Designing a minibinder for small nuclear ribonucleoprotein E

A surface that mixes oily side chains, charges and exposed backbone poses a chemical problem: a partner must cover the nonpolar parts while compensating the polar groups for the water they lose. Here that surface belongs to eukaryotic small nuclear ribonucleoprotein E, and the partner is a 64-residue minibinder. All structures are predicted, and all outcomes come from scoring those models, not from measurement.

The target sequence: MSGHRQRVMVQPINVIFKNLQQKTKVVIWLYDNAETRISGTIIGFDEFMNVVLDDAEEVYVGKAAAPGKTNRTIGRILLKGDNITLIQPAL

The starting binder: NLVIIFFNVSFEKAKELLKQLVKEEGYGMSPEEVDEIVREGFEEAKKLGLISKNPKPFYVELPQ

Mutations and numbered positions always refer to the binder, while three-letter residue names refer to the target unless stated otherwise. Each round is compared with the parent sequence, the best design so far.

What happens when E24V replaces a glutamate salt-bridged to Arg37, while E40R changes one with no steady contact? The variant is inferior by the score. Its placement on the target is uncertain, so the missing charge pair is only a plausible cause.

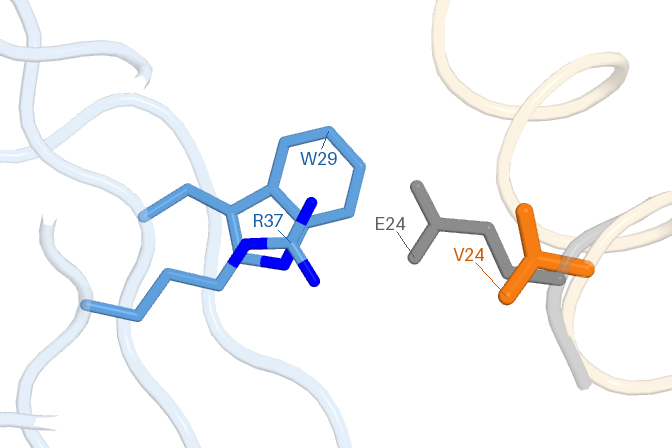
E24V near Trp29 and Arg37, with the old side chain gray, the new one orange and target residues blue. Throughout, dashed lines are the polar contacts of just the one model drawn; the discussion ignores those that don't recur across predictions.

Do aromatic rings suit the first helix, with L17F replacing a leucine against Trp29 and E24F replacing the partner of Arg37? By the score, this pair is far inferior. No reliable complex emerges; crowding or the lost charge could be responsible.

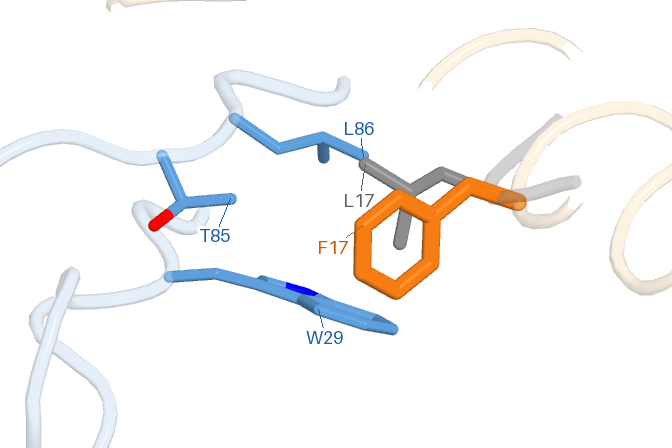
L17F with Trp29, Thr85 and Leu86.

How does P57A fare, replacing a second-strand proline that rests on Met49? It is far superior by the score and becomes the parent sequence. The alanine only grazes Ile13 and Met49, while binder Leu17 gains Thr85. These contacts hardly explain so large a gain; removing proline may let the strand adopt better geometry.

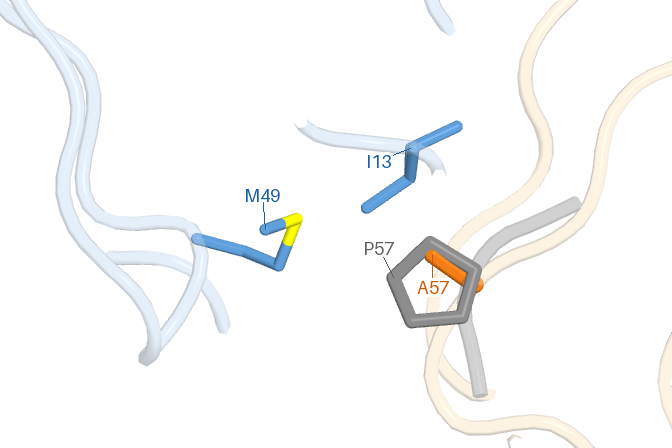
P57A with Ile13 and Met49.

Binder Phe7, on the first strand, lies against Phe17, Met49, Ile84, Thr85 and Ile87. What follows from F7T, together with V3L and E44V at positions that only brush the target? The result is far inferior by the score. Threonine keeps Met49 and Ile84 and hydrogen-bonds to the latter's backbone, but loses Phe17 and Ile87. A small polar group probably suits this oily patch poorly, though the other mutations may contribute.

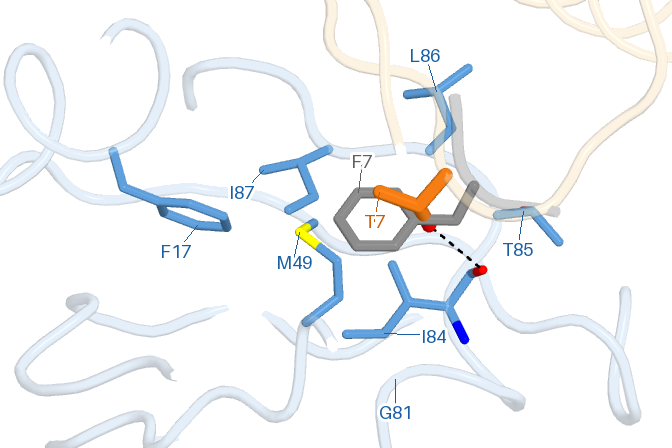
F7T among Phe17, Met49, Ile84, Thr85 and Ile87.

What does L17M do where leucine touches Trp29 and Thr85? The score is essentially unchanged, and the parent sequence stays. Methionine also reaches Leu86, but more contact brings no clear benefit here.

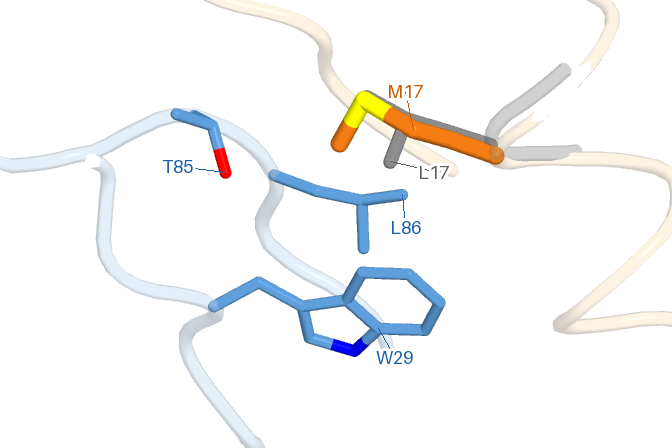
L17M with Trp29, Thr85 and Leu86.

What if F7Q alters the residue facing Met49 and Ile84, F6Y one on Leu86, and L21W one on Trp29, Leu86 and Gln88? The score rates this variant far inferior, and its binding arrangement is unresolved. Polarity at position 7 and added bulk nearby are both possible causes.

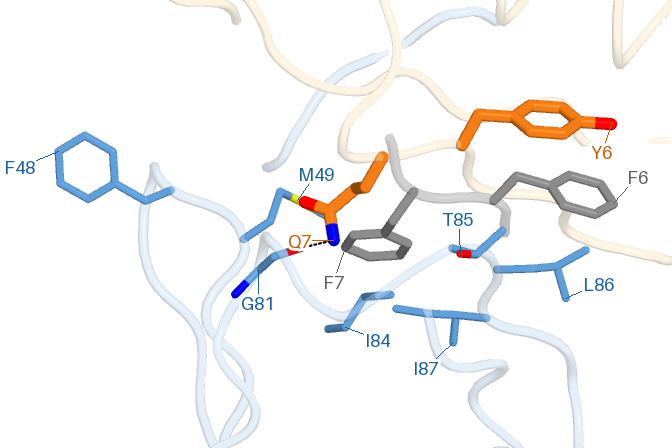
F7Q and F6Y near Met49, Ile84, Thr85 and Leu86.

How does L17M, beside Trp29 and Thr85, combine with F7I at the Met49 patch? The pair is superior by the score, and both are carried forward. Isoleucine retains Met49, Ile84 and the backbone hydrogen bond to Thr85, while methionine adds Leu86. Since L17M alone is neutral, F7I appears decisive, perhaps because it fits more easily while remaining nonpolar.

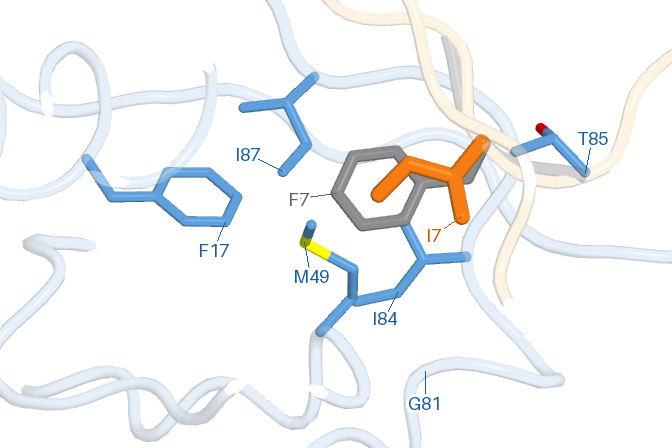
F7I among Phe17, Met49, Ile84 and Thr85.

What comes of M17L and Q20R, which change two helix residues touching Trp29? The score stays about level, and neither is kept. Both new side chains still meet Trp29, although position 17 gives up Thr85 and Leu86, suggesting that those extra contacts matter little.

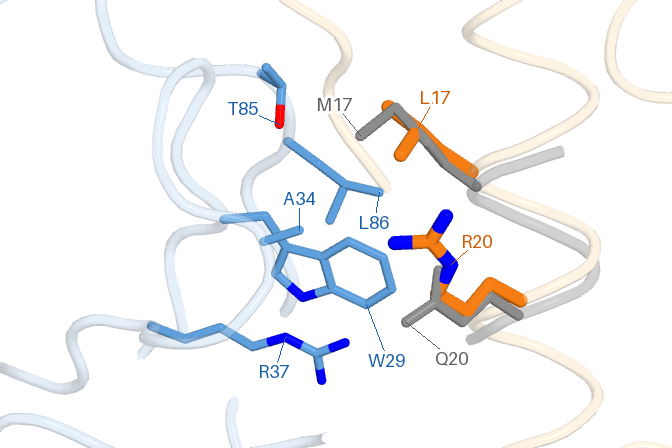
M17L and Q20R near Trp29, Arg37, Thr85 and Leu86.

Does P31D matter, at a second-helix proline with no lasting target contact? It scores about the same and is not adopted. The aspartate also finds no partner, as expected away from the interface.

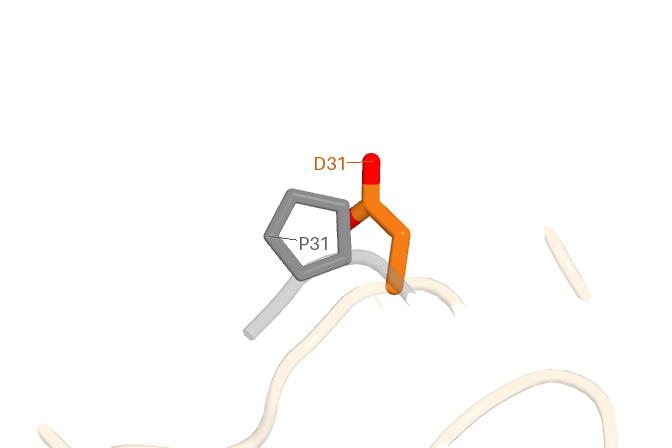
P31D, with no target residue near enough to draw.

What happens with I5L at a strand residue on Ile16 and Ile87, L50Y at a loop residue on Pro12, and I51L at one without steady contact? This trio is superior by the score and enters the parent sequence. Binder Leu5 adds Pro12 and Val15, binder Tyr50 spreads along Met9, Val10, Gln11 and Pro12, and position 51 remains free. Broader coverage of this largely nonpolar stretch probably helps, though no single mutation can take the credit.

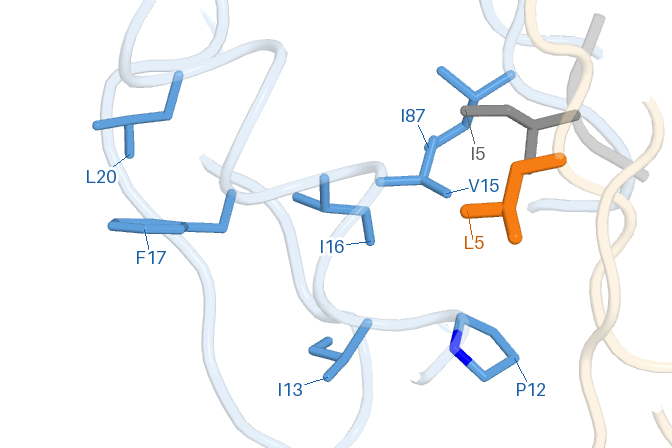
I5L with Pro12, Val15, Ile16 and Ile87.

What if Y50G removes that tyrosine from Met9 through Pro12, while E24I replaces the glutamate paired with Arg37? The design is far inferior by the score. Glycine makes no steady contact and isoleucine merely skims Arg37, so either loss, or both, could account for the drop.

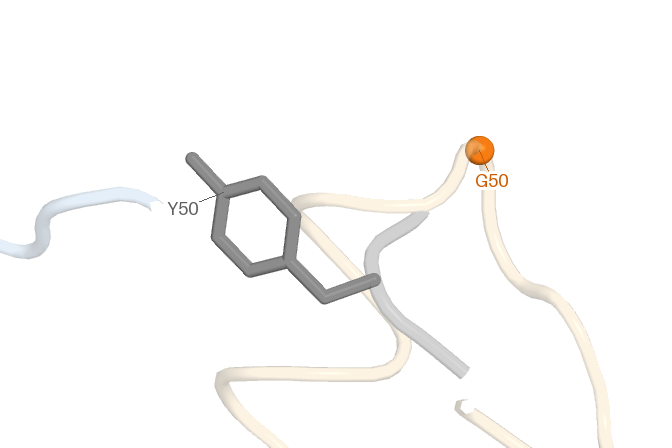
Y50G, with the old binder laid onto the new pose and no target residue near enough to draw.

How do L5F, at the leucine on Pro12, Val15, Ile16 and Ile87, M17L beside Trp29, and E61A outside the contact area work together? By the score, they are far inferior. Phenylalanine reaches Leu20 but loses Pro12 and Val15, and position 17 keeps only Trp29. Because M17L is tolerated in an earlier round, the bulky ring is the likeliest cause, though it is not tested alone.

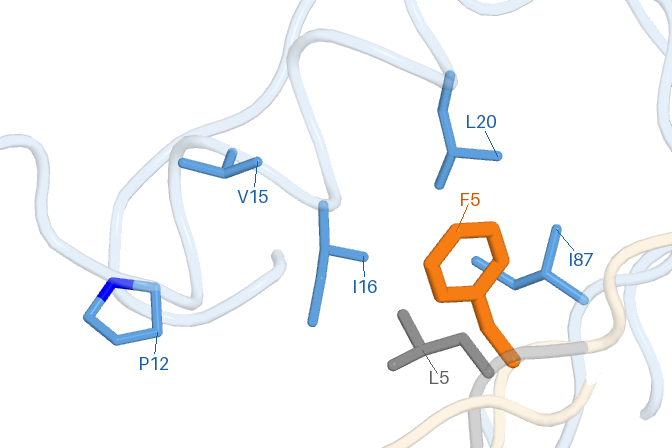
L5F among Pro12, Val15, Ile16, Leu20 and Ile87.

What do E25I, E44F and N54W do at residues that respectively touch Leu91, touch Met9 and brush Phe48? They leave the score much as it is, and the parent sequence stands. Isoleucine keeps Leu91, phenylalanine moves to Arg7 and tryptophan grazes Asp82, apparently an even exchange of peripheral contacts.

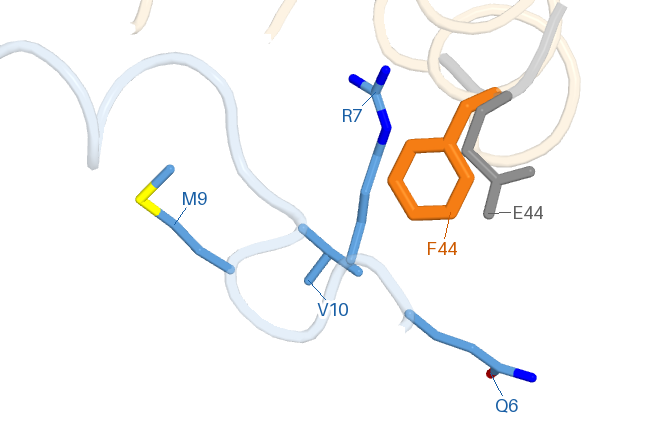
E44F near Gln6, Arg7, Met9 and Val10.

Binder Tyr59 lies on Met9, Val10 and Val15 and hydrogen-bonds to the Val10 backbone. What follows from Y59D, along with Q20I beside Trp29? The outcome is far inferior by the score, with no dependable placement of the binder. Trading a ring for a charge against nonpolar residues is a likely cost, although Q20I cannot be excluded.

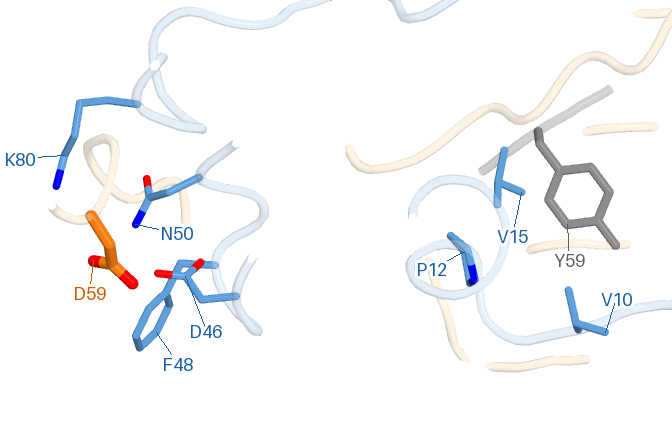
Y59D laid onto the earlier design's pose, near Val10, Pro12 and Val15.

What does I7G alone do, removing the side chain that sits on Met49 and Ile84? The score marks it as far inferior. Glycine holds neither those contacts nor the backbone bond to Thr85, and other residues along the strand change partners. This suggests that the side chain helps keep the strand aligned.

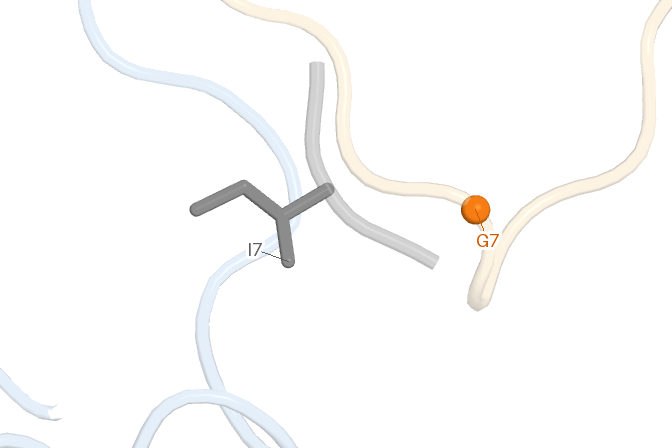
I7G, with the old binder overlaid on the new pose and no target residue within drawing range.

How does the binder respond to E24K at the Arg37 salt bridge, E44W beside Met9, and Y50N along Met9 through Pro12? It is inferior by the score. Lysine puts a positive charge near Arg37, tryptophan covers Arg7 and Met9, and asparagine keeps Pro12 and hydrogen-bonds to Gln11. Repulsion and reduced loop packing may outweigh the new contacts.

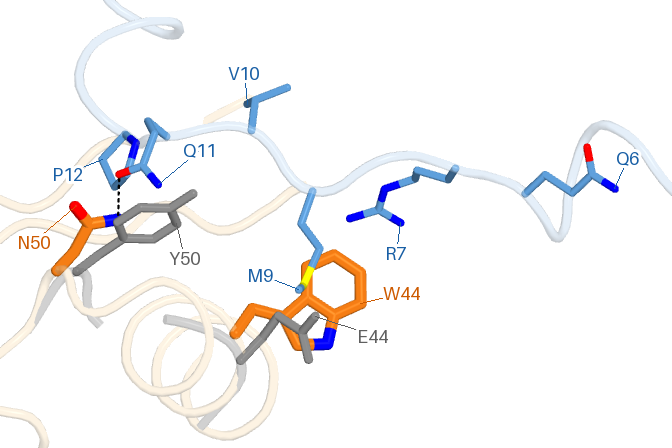
Y50N and E44W near Arg7, Met9, Gln11 and Pro12.

What about the charge reversal E36K, where glutamate just reaches Met1? The score hardly moves, and the mutation is left behind. Lysine has no steady partner, so the original contact seems dispensable.

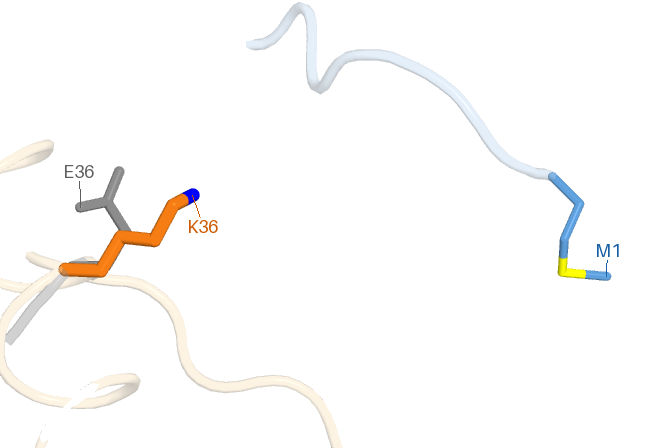
E36K with Met1.

How does I7L fare at the Met49 and Ile84 patch, joined by N1Q and K47R at positions without steady contacts? The variant is comparable by the score and does not replace the parent sequence. Leucine preserves the packing and backbone bond and also leans on Thr85, while the other two remain free. Either aliphatic side chain appears to fit.

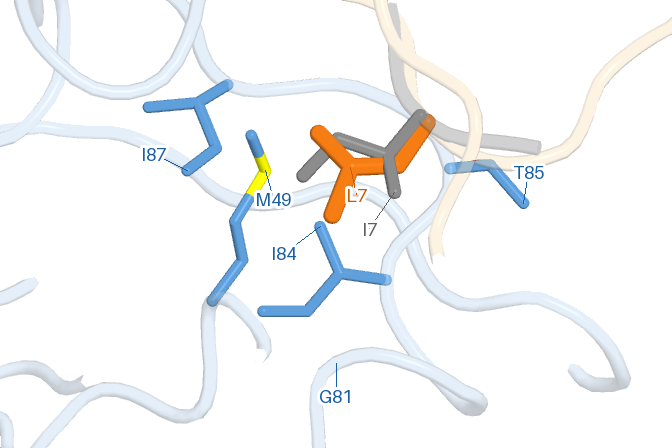
I7L with Met49, Ile84 and Thr85.

The best design overall carries I5L, F7I, L17M, L50Y, I51L and P57A. It is far superior to the start by the score, and its interface is predicted with confidence.

Its sequence: NLVILFINVSFEKAKEMLKQLVKEEGYGMSPEEVDEIVREGFEEAKKLGYLSKNPKAFYVELPQ

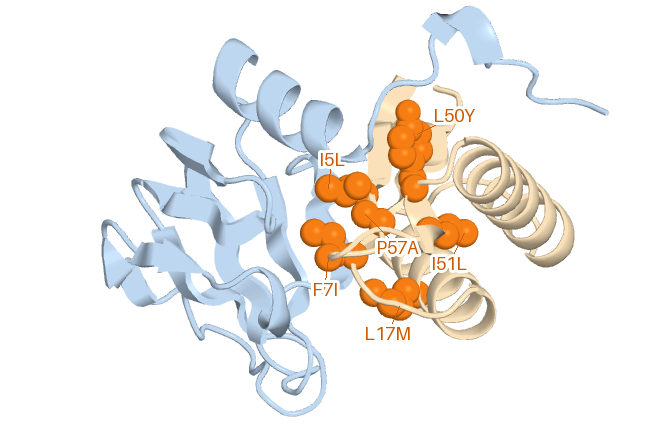
The final complex, with the target pale blue, the binder pale orange and side chains that differ from the start as orange spheres.

For this target, the predictions favor a binder strand whose positions 5 and 7 pair with the backbone of Ile87 and Thr85. Leucine suits position 5, against Pro12, Val15 and Ile16, and isoleucine or leucine suits position 7, against Met49 and Ile84. Alanine is strongly preferred to proline at 57. On evidence from combined mutations, the models also favor tyrosines at 50 and 59 along the stretch around Met9 and Val10, and glutamate at 24 opposite Arg37. Either leucine or methionine serves at 17, on Trp29.

The predictions argue most directly against glycine at 7. Less certainly, they disfavor polar side chains there, phenylalanine at 5 or 17, small residues at 50, aspartate at 59 and loss of the negative charge at 24.